An aspartate on a helix of the target, a ubiquitin-like domain-containing protein from Haladaptatus, was gripped by an antibody Fv through both a salt bridge and backbone hydrogen bonds. All structures and binding changes described here are a computer model's predictions, not observations.

Target sequence: MQIQIRAYGTPRLALEKKRLIVTVDDGATIGDVLSNLADNHGIDANELVVMKDGIHVRQLDREARQLMDGDQLVLADTIDE

Starting antibody: VH: EVQLVESGGGLVQPGGSLRLSCAASGFTFSIYAMHWVRQAPGKGLEWVASISLIEDTTYYADSVKGRFTISADTSKNTAYLQMNSLRAEDTAVYYCARLKKLAFKYWGQGTLVTVSS VL: DIQMTQSPSSLSASVGDRVTITCRASQRLSKYSKLAWYQQKPGKAPKLLIYSDDKLQSGVPSRFSGSRSGTDFTLTISSLQPEDFATYYCQQSKSSSPITFGQGTKVEIK

Folding the sequences together gives this model.
């Protein structure tokens, strides 16, 4: 299945592109994709806002949240208070 | 436990070909990129090639571009390095390795390739 | 392309000495470039010591430390032990870039 990743701010600069298409096996989770980004691109999603289809995904939910074909993940910086 | 085991090294003449294998276990093979790093006798480490199946991309060092091909087979959890048009300077121990946070945390034991007349 | 120049190429030291190894980038690195340090003993694969410039890998003794200042990166061994006689490599990487190693520094018994 194919997943679209859109990156803004710091993750965009680290990735050196604003969009990445990844191909994963059925049953892959958001955590699987984020682990690849950490290891191969140095993106630490623990410091980021992660959204799936416009809805914020809490850090505790990422390891269990399964992806479906055509899902869109958005990675952006947190807004400091 | 992450394990990486290289195989396929040996003696080959200049201009010859050889295929190295890296059998992987202990992680989801299709998610993480695999890398080859070599070390000539008495010399330093040199990155050679990388493959990411999830991103459908390959990368090569300039010294091997056009001669070496990295590939992978997810059904066998194995990465490969096809080495063609081998030269004496390709003589090295070849390691497969996996990054964690942009650093090579996981290494195989290495396989020796000797290119000599 | 970024080259990593490591110095010294070799050094002799005694047990208990403070050892400093420097790795210099050929140009200023972005903050998204990360440096790692490895220890290698003869006949063995490299062992990760330091990742992300200054973070100690699990299981590595606290006498090892890394630092970054501009284009200079430093590995320090605060009190050299007998098991620390080895060759040390720095490594730089970032997303979508070639991975680059320094030439190595051999630490020998004085």
């Amino acid at each position: 299945m194919q997943i679209q990743i859109r990156a803004y701010g710091t993750p965009r600069l680290a990735l050196e592109k604003k969009r990445l298409i990844v191909t994963v096996d059925d049953g892959a989770t958001i955590g699987d994709v984020l682990s690849n980004l950490a290891d191969n691109h140095g993106i630490d999603a623990n410091e980021l806002v992660v959204m799936k289809d416009g809805i914020h995904v809490r850090q505790l939910d990422r390891e269990a949240r399964q992806l479906m074909d055509g899902d869109q993940l958005v990675l952006a910086d947190t807004i400091d208070e | 436990e992450v394990q990486l085991v290289e195989s396929g090294g040996g003696l080959v003449q200049p201009g010859g070909s050889l295929r190295l294998s890296c059998a992987a276990s202990g992680f989801t093979f299709s998610i993480y990129a695999m890398h080859w790093v070599r070390q000539a006798p008495g010399k330093g480490l040199e990155w050679v090639a990388s493959i990411s199946l999830i991103e459908d991309t390959t990368y090569y060092a300039d010294s091997v571009k056009g001669r070496f091909t990295i590939s992978a087979d997810t059904s066998k959890n194995t990465a490969y390095l096809q080495m063609n048009s081998l030269r004496a300077e390709d003589t090295a121990v070849y390691y497969c390795a996996r990054l964690k946070k942009l650093a090579f945390k996981y290494w195989g034991q290495g396989t020796l390739v000797t290119v000599s007349s | 392309d970024i080259q990593m120049t490591q110095s010294p190429s070799s050094l002799s030291a005694s047990v208990g000495d403070r050892v400093t190894i420097t790795c210099r980038a050929s140009q200023r690195l972005s903050k998204y470039s990360k440096l790692a340090w490895y220890q290698q003993k003869p006949g063995k694969a490299p062992k990760l010591l330091i990742y992300s410039d200054d973070k100690l890998q699990s299981g590595v003794p606290s006498r090892f430390s890394g630092s970054r200042s501009g284009t200079d990166f430093t590995l320090t061994i605060s009190s050299l032990q007998p098991e620390d006689f080895a060759t040390y490599y720095c490594q730089q990487s970032k997303s979508s870039s070639p991975i680059t190693f320094g030439q190595g520094t051999k630490v020998e018994i004085k």

Numbering runs sequentially along each chain; antibody residues are marked heavy or light, and unmarked residues belong to the target. The aspartate, D39, paired with heavy R98 and hydrogen-bonded to the backbone of heavy K101 and L102 in CDR-H3. CDR-H1 lay along the same helix at D32, S35 and N36, while CDR-H2 met the strand from L20 to V24. The light chain reached T10, L13, A14, E16 and H41. This antibody served as the first lead.

## Step 1: Light 95

Light S95→G was predicted to bind much more weakly. The serine had rested against H41 and hydrogen-bonded to it, whereas the glycine variant could not be placed reliably on the target. Glycine removes the hydroxyl and loosens the backbone, and either change may have mattered in this starting context.

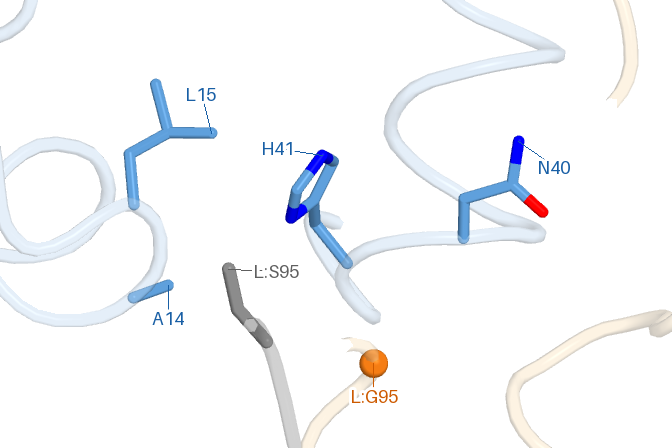
Light S95→G near target A14, L15, N40 and H41, with the old side chain gray, the new one orange and target residues blue. The close-ups each come from a single predicted structure, whose polar contacts are dashed; the text counts only contacts that most of the models share.

## Step 2: Heavy 31 and 99, light 32

With heavy I31→V/heavy L99→G/light Y32→N, predicted affinity fell sharply. Heavy I31 had leaned on V24 and D32, light Y32 had covered T10, L13 and A14, and heavy L99 had grazed D39 and N40. No dependable complex emerged. Every replacement was smaller, suggesting lost packing, though no single mutation could be blamed.

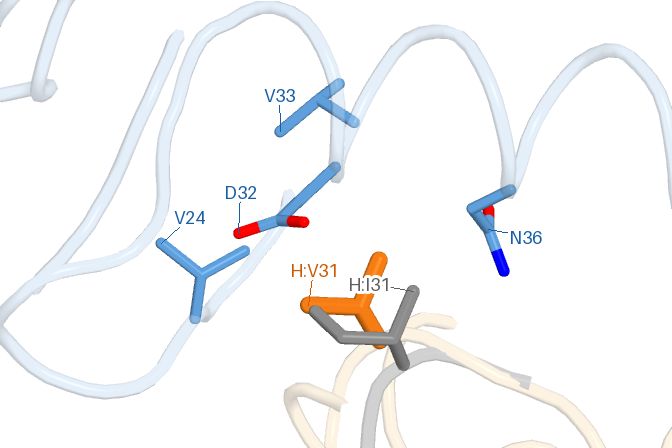
Heavy I31→V beside target V24, D32, V33 and N36.

## Step 3: Heavy 102

Heavy L102→G was expected to hurt binding badly. The leucine had made a main-chain hydrogen bond with D39 while its side chain lay against N40, H41 and G42. The variant's position was uncertain. Glycine can form the same backbone bond, so the leucine side chain probably supplied useful packing or steadied the loop.

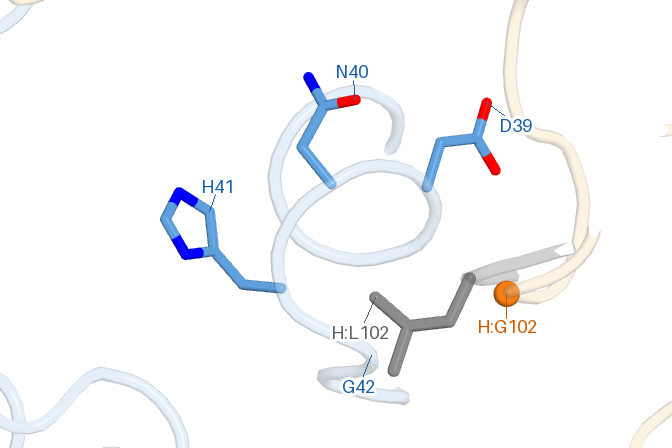
Heavy L102→G, overlaid on the earlier pose, with target D39, N40, H41 and G42.

## Step 4: Heavy 33 and 55, light 94

Predicted affinity fell for heavy A33→Q/heavy E55→V/light K94→H, and the model settled on no clear arrangement. Valine could not reproduce the hydrogen bond from heavy E55 to H41, and mostly neutral histidine was a poor substitute in the salt bridge from light K94 to E16. Glutamine may also have crowded N36 and N40, which heavy A33 had only brushed. These effects were not separated.

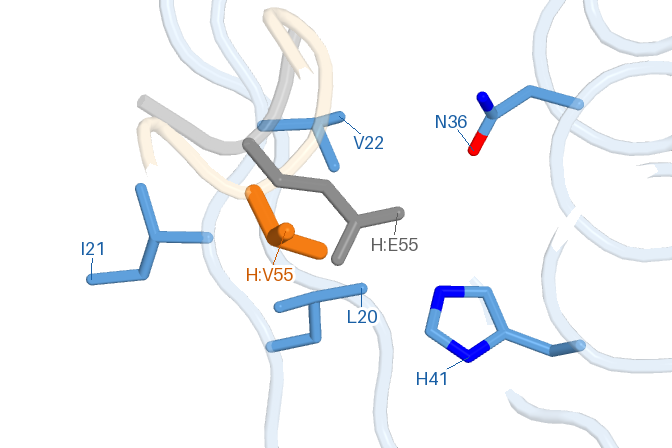
Heavy E55→V, overlaid on the earlier pose, near target L20, V22 and H41.

## Step 5: Heavy 30 and 99, light 32

The combination heavy S30→M/heavy L99→T/light Y32→W was predicted to bind more weakly. Methionine lacked the hydroxyl that had linked heavy S30 to D25, tryptophan brought a larger ring to the position facing T10, L13 and A14, and threonine replaced a leucine near D39. Without a trustworthy structure, each remained a possible cause.

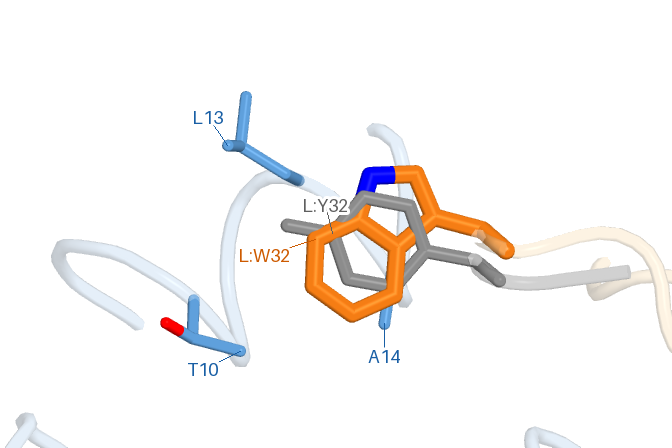
Light Y32→W with target T10, L13 and A14.

## Step 6: Heavy 100

Heavy K100→R was expected to hurt binding. Lysine and arginine both lay against D39, and both carry a positive charge, so the contacts did not explain the difference. The starting antibody remained the current lead.

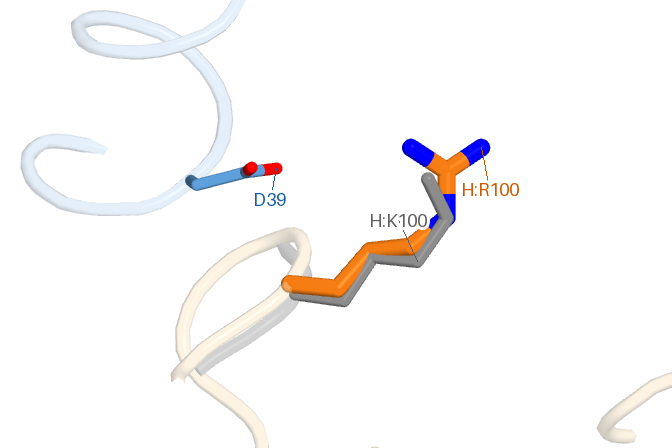
Heavy K100→R next to target D39.

## Step 7: Heavy 30 and 32, light 95

Predicted affinity rose with heavy S30→Y/heavy Y32→F/light S95→G, and this variant became the current lead. Where serine had offered only a hydrogen bond to D25, heavy Y30 spread over V24 and D25 and bonded to the D25 backbone. Heavy F32 kept the tyrosine's contacts with S35, N36 and D39, suggesting that the ring sufficed there. Light G95 gave up the bond to H41 and only skimmed the target.

That same glycine had been very costly alone in step 1. The broader contact of heavy Y30 may have compensated, although the heavy mutations were not tested separately.

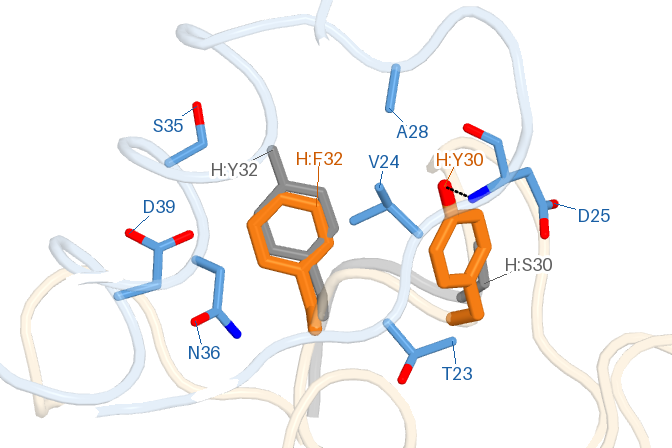
Heavy S30→Y/heavy Y32→F with target V24, D25, S35, N36 and D39.

## Step 8: Heavy 55

Heavy E55→I was predicted to bind far more weakly than the current lead. Glutamate had touched L20 and H41 and hydrogen-bonded to the histidine; the isoleucine variant had no well-defined binding mode. Like the valine in step 4, isoleucine is branched and nonpolar, so this position seemed to need a polar tip that could reach H41.

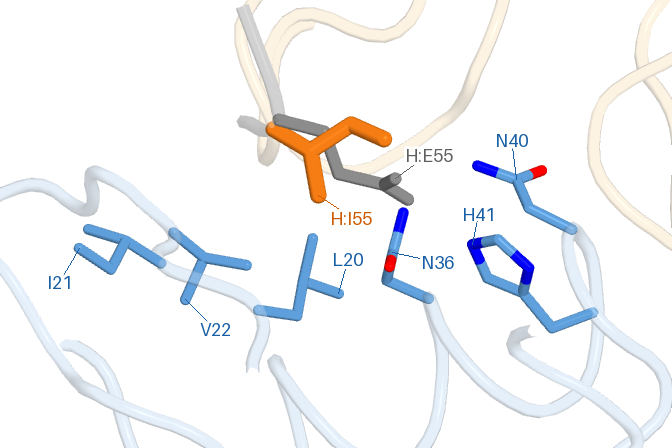
Heavy E55→I, overlaid on the earlier pose, near target L20, N40 and H41.

## Step 9: Heavy 30, light 96

For heavy Y30→R/light S96→H, predicted affinity fell. Arginine kept contact with V24 and formed a salt bridge with D25, but lost the tyrosine's backbone bond. Light H96, like the serine before it, hardly engaged the target, and light K94 lost its close packing against E16. An exposed salt bridge may have been a poor trade for the ring, though the light mutation could also have been responsible.

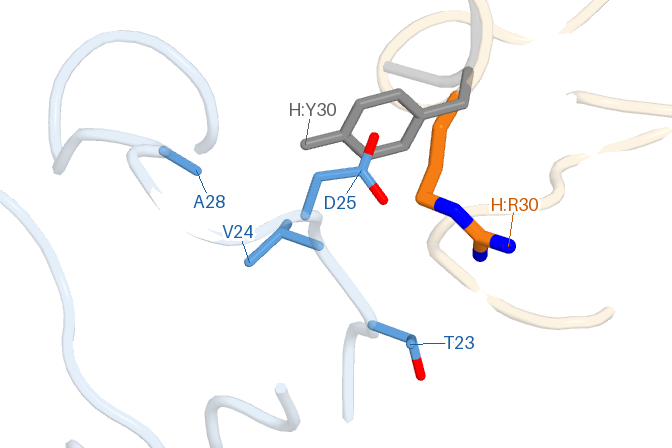
Heavy Y30→R beside target T23, V24, D25 and A28.

## Step 10: Heavy 54 and 99

Heavy I54→F/heavy L99→Y was expected to hurt binding severely. Heavy I54 had nestled among V22, V24 and N36, pairing its backbone with that of T23, while heavy L99 sat at the fringe of D39 and N40. The model could not dock the variant convincingly. Either aromatic ring may have been too bulky for its place.

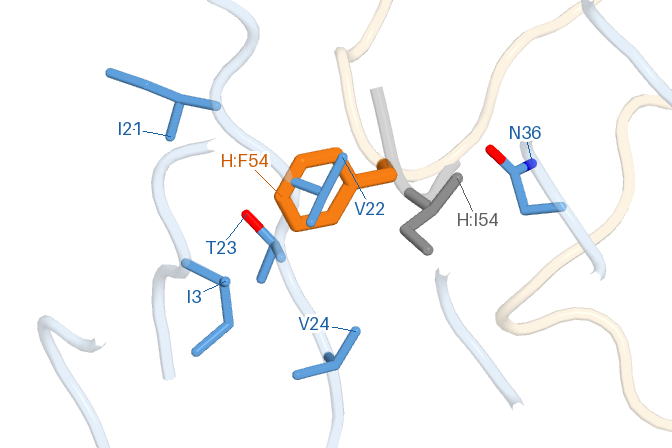
Heavy I54→F, overlaid on the earlier pose, with target V22, T23, V24 and N36.

## Step 11: Heavy 33, 54 and 99

Predicted affinity fell steeply with heavy A33→D/heavy I54→P/heavy L99→N, and no reliable complex was obtained. Proline lacks an amide hydrogen and constrains the backbone, which could have disrupted the pairing with T23. Aspartate put a charge where alanine had sat close to N40, and asparagine made heavy position 99 polar. Any of these could have contributed.

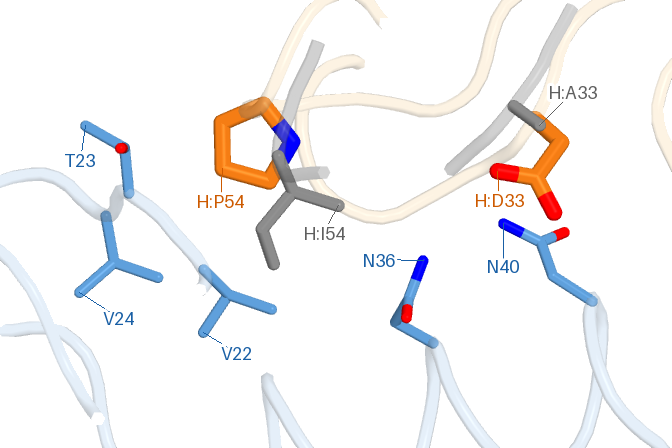
Heavy A33→D/heavy I54→P, overlaid on the earlier pose, near target V22, T23, N36 and N40.

## Step 12: Heavy 99

On its own, heavy L99→N was predicted to bind much more weakly, leaving the antibody's placement unresolved. The leucine's glancing contacts with D39 and N40 did not account for so large a loss. It may instead have supported the shape of CDR-H3, an inference consistent with the poor predictions for variants carrying glycine, threonine or tyrosine there.

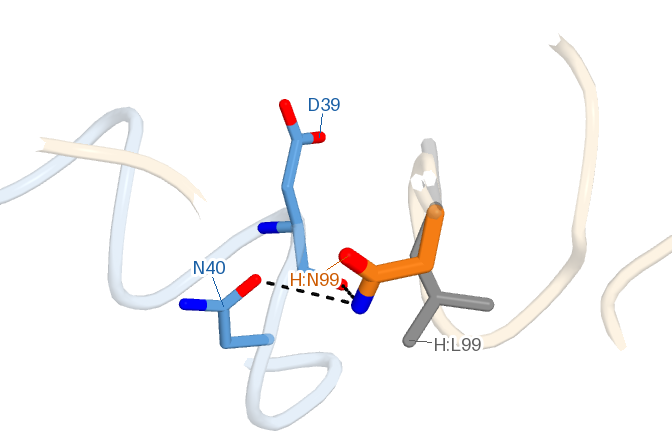
Heavy L99→N beside target D39 and N40.

## Step 13: Heavy 31 and 100

Heavy I31→L/heavy K100→Y was predicted to bind more tightly, and both mutations entered the current lead. Heavy L31 kept the isoleucine's contact with D32 and its backbone hydrogen bond to N36, but no longer pressed against N36. Heavy Y100 made less contact with D39 than lysine had, and heavy E55 lost its packing against H41. These thinner contacts did not explain the gain, and neither mutation could be credited alone.

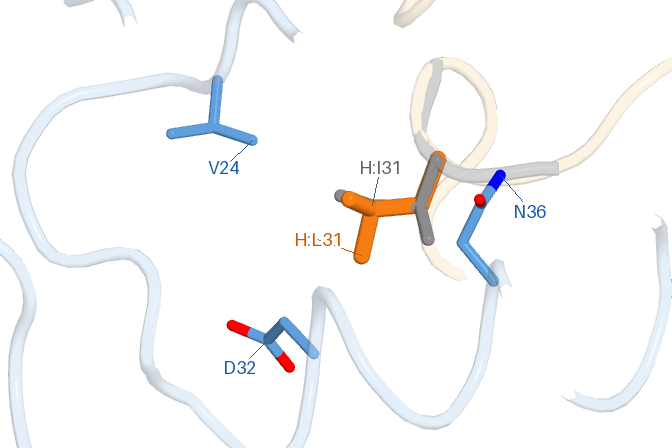
Heavy I31→L with target V24, D32 and N36.

## Step 14: Light 96

Light S96→N was expected to help binding and was carried forward. Serine had made no consistent contact, whereas asparagine reached N40, lay against it and formed a hydrogen bond. The backbone of heavy A33 also gained a bond to N40, although heavy I54 lost contact with V24. An amide can both donate and accept hydrogen bonds, which, with its extra length, probably suited asparagine to this partner.

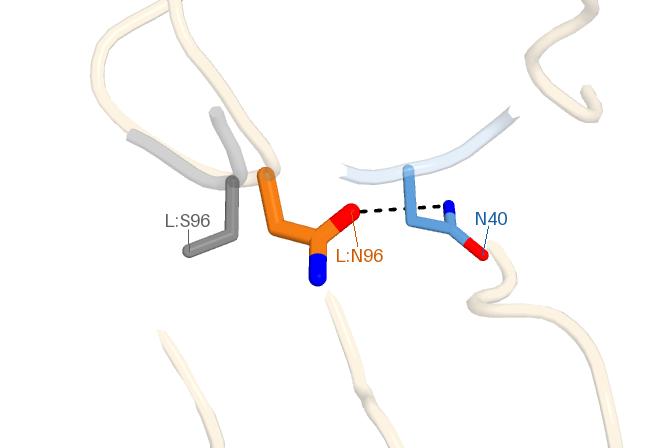
Light S96→N next to target N40.

## Step 15: Heavy 30 and 32

With heavy Y30→H/heavy F32→N, predicted affinity fell far below that of the current lead. Histidine still touched D25 but lost V24 and the backbone hydrogen bond. Asparagine merely brushed N36, where phenylalanine had covered S35, N36 and D39. Heavy A33 and light N96 both lost their hold on N40, and new contacts from heavy L31 to V24 and heavy L102 to N40 did not compensate. The larger rings may together have seated the antibody for its more distant bonds.

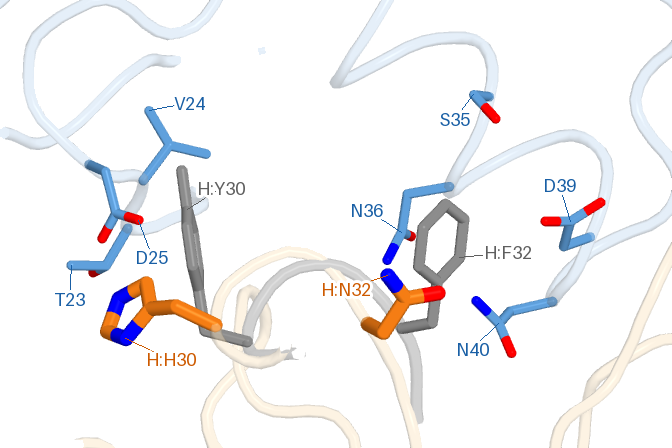
Heavy Y30→H/heavy F32→N with target V24, D25, S35, N36, D39 and N40.

## Step 16: Heavy 32 and 102

Heavy F32→L/heavy L102→S was predicted to bind far more weakly, and its geometry on the target was uncertain. The mutations removed the flat ring lying along the helix and the hydrophobic side chain against H41 and G42. The result echoed steps 3 and 15, without showing which loss mattered more.

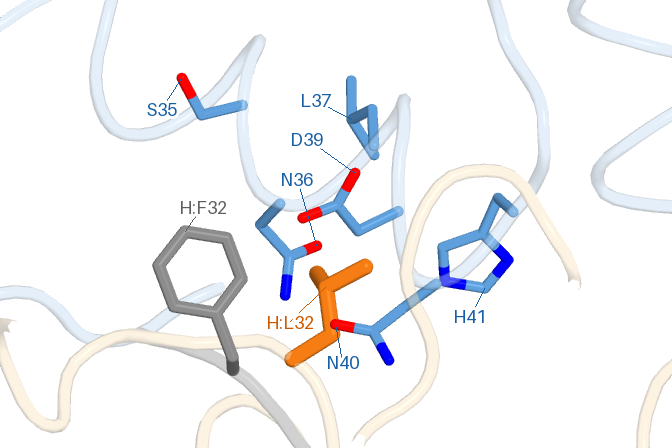
Heavy F32→L, overlaid on the earlier pose, near target S35, N36 and D39.

## The resulting design

The best design was the lead from step 14, carrying heavy S30→Y/I31→L/Y32→F/K100→Y and light S95→G/S96→N. It was predicted to bind much more tightly than the starting antibody, and its interface was modelled with confidence.

Final antibody: VH: EVQLVESGGGLVQPGGSLRLSCAASGFTFYLFAMHWVRQAPGKGLEWVASISLIEDTTYYADSVKGRFTISADTSKNTAYLQMNSLRAEDTAVYYCARLYKLAFKYWGQGTLVTVSS VL: DIQMTQSPSSLSASVGDRVTITCRASQRLSKYSKLAWYQQKPGKAPKLLIYSDDKLQSGVPSRFSGSRSGTDFTLTISSLQPEDFATYYCQQSKGNSPITFGQGTKVEIK

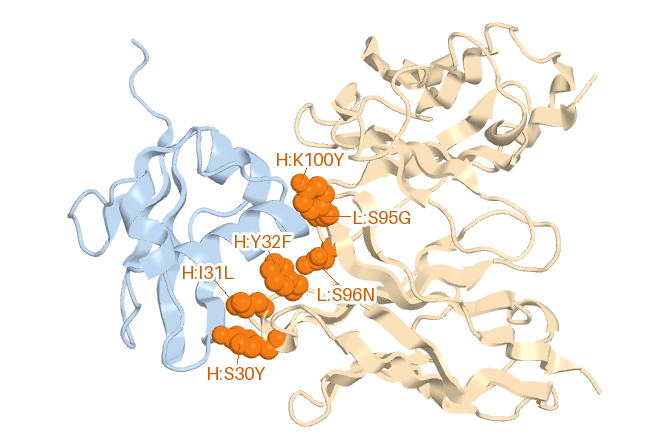
The whole final complex, with the target pale blue, the antibody pale orange and side chains that differ from the start shown as orange spheres.

The predictions favored a binder centered on target D39, with heavy R98 supplying a positive charge and the backbone of heavy K101 and L102 supplying hydrogen bonds. Around this core they favored aromatic rings, with heavy Y30 over V24 and D25 and heavy F32 on the helix. Aliphatic side chains suited heavy 31 beside D32, heavy 54 along the strand and heavy 102 against H41 and G42. Polar partners completed the site: heavy E55 for H41 and light N96 for N40. Light Y32 and light K94 held the region from T10 to A14 and E16, respectively, though neither was mutated alone.

The predictions disfavored shrinking heavy L102, putting a branched nonpolar residue at heavy 55, using arginine at heavy 100, or replacing heavy L99 despite its slight contact. On the evidence of combined mutations only, they also argued against phenylalanine or proline at heavy 54 and against giving up the six-membered rings at heavy 30 and 32. Glycine at light 95 was tolerated alongside the CDR-H1 mutations, but was a change to avoid on its own.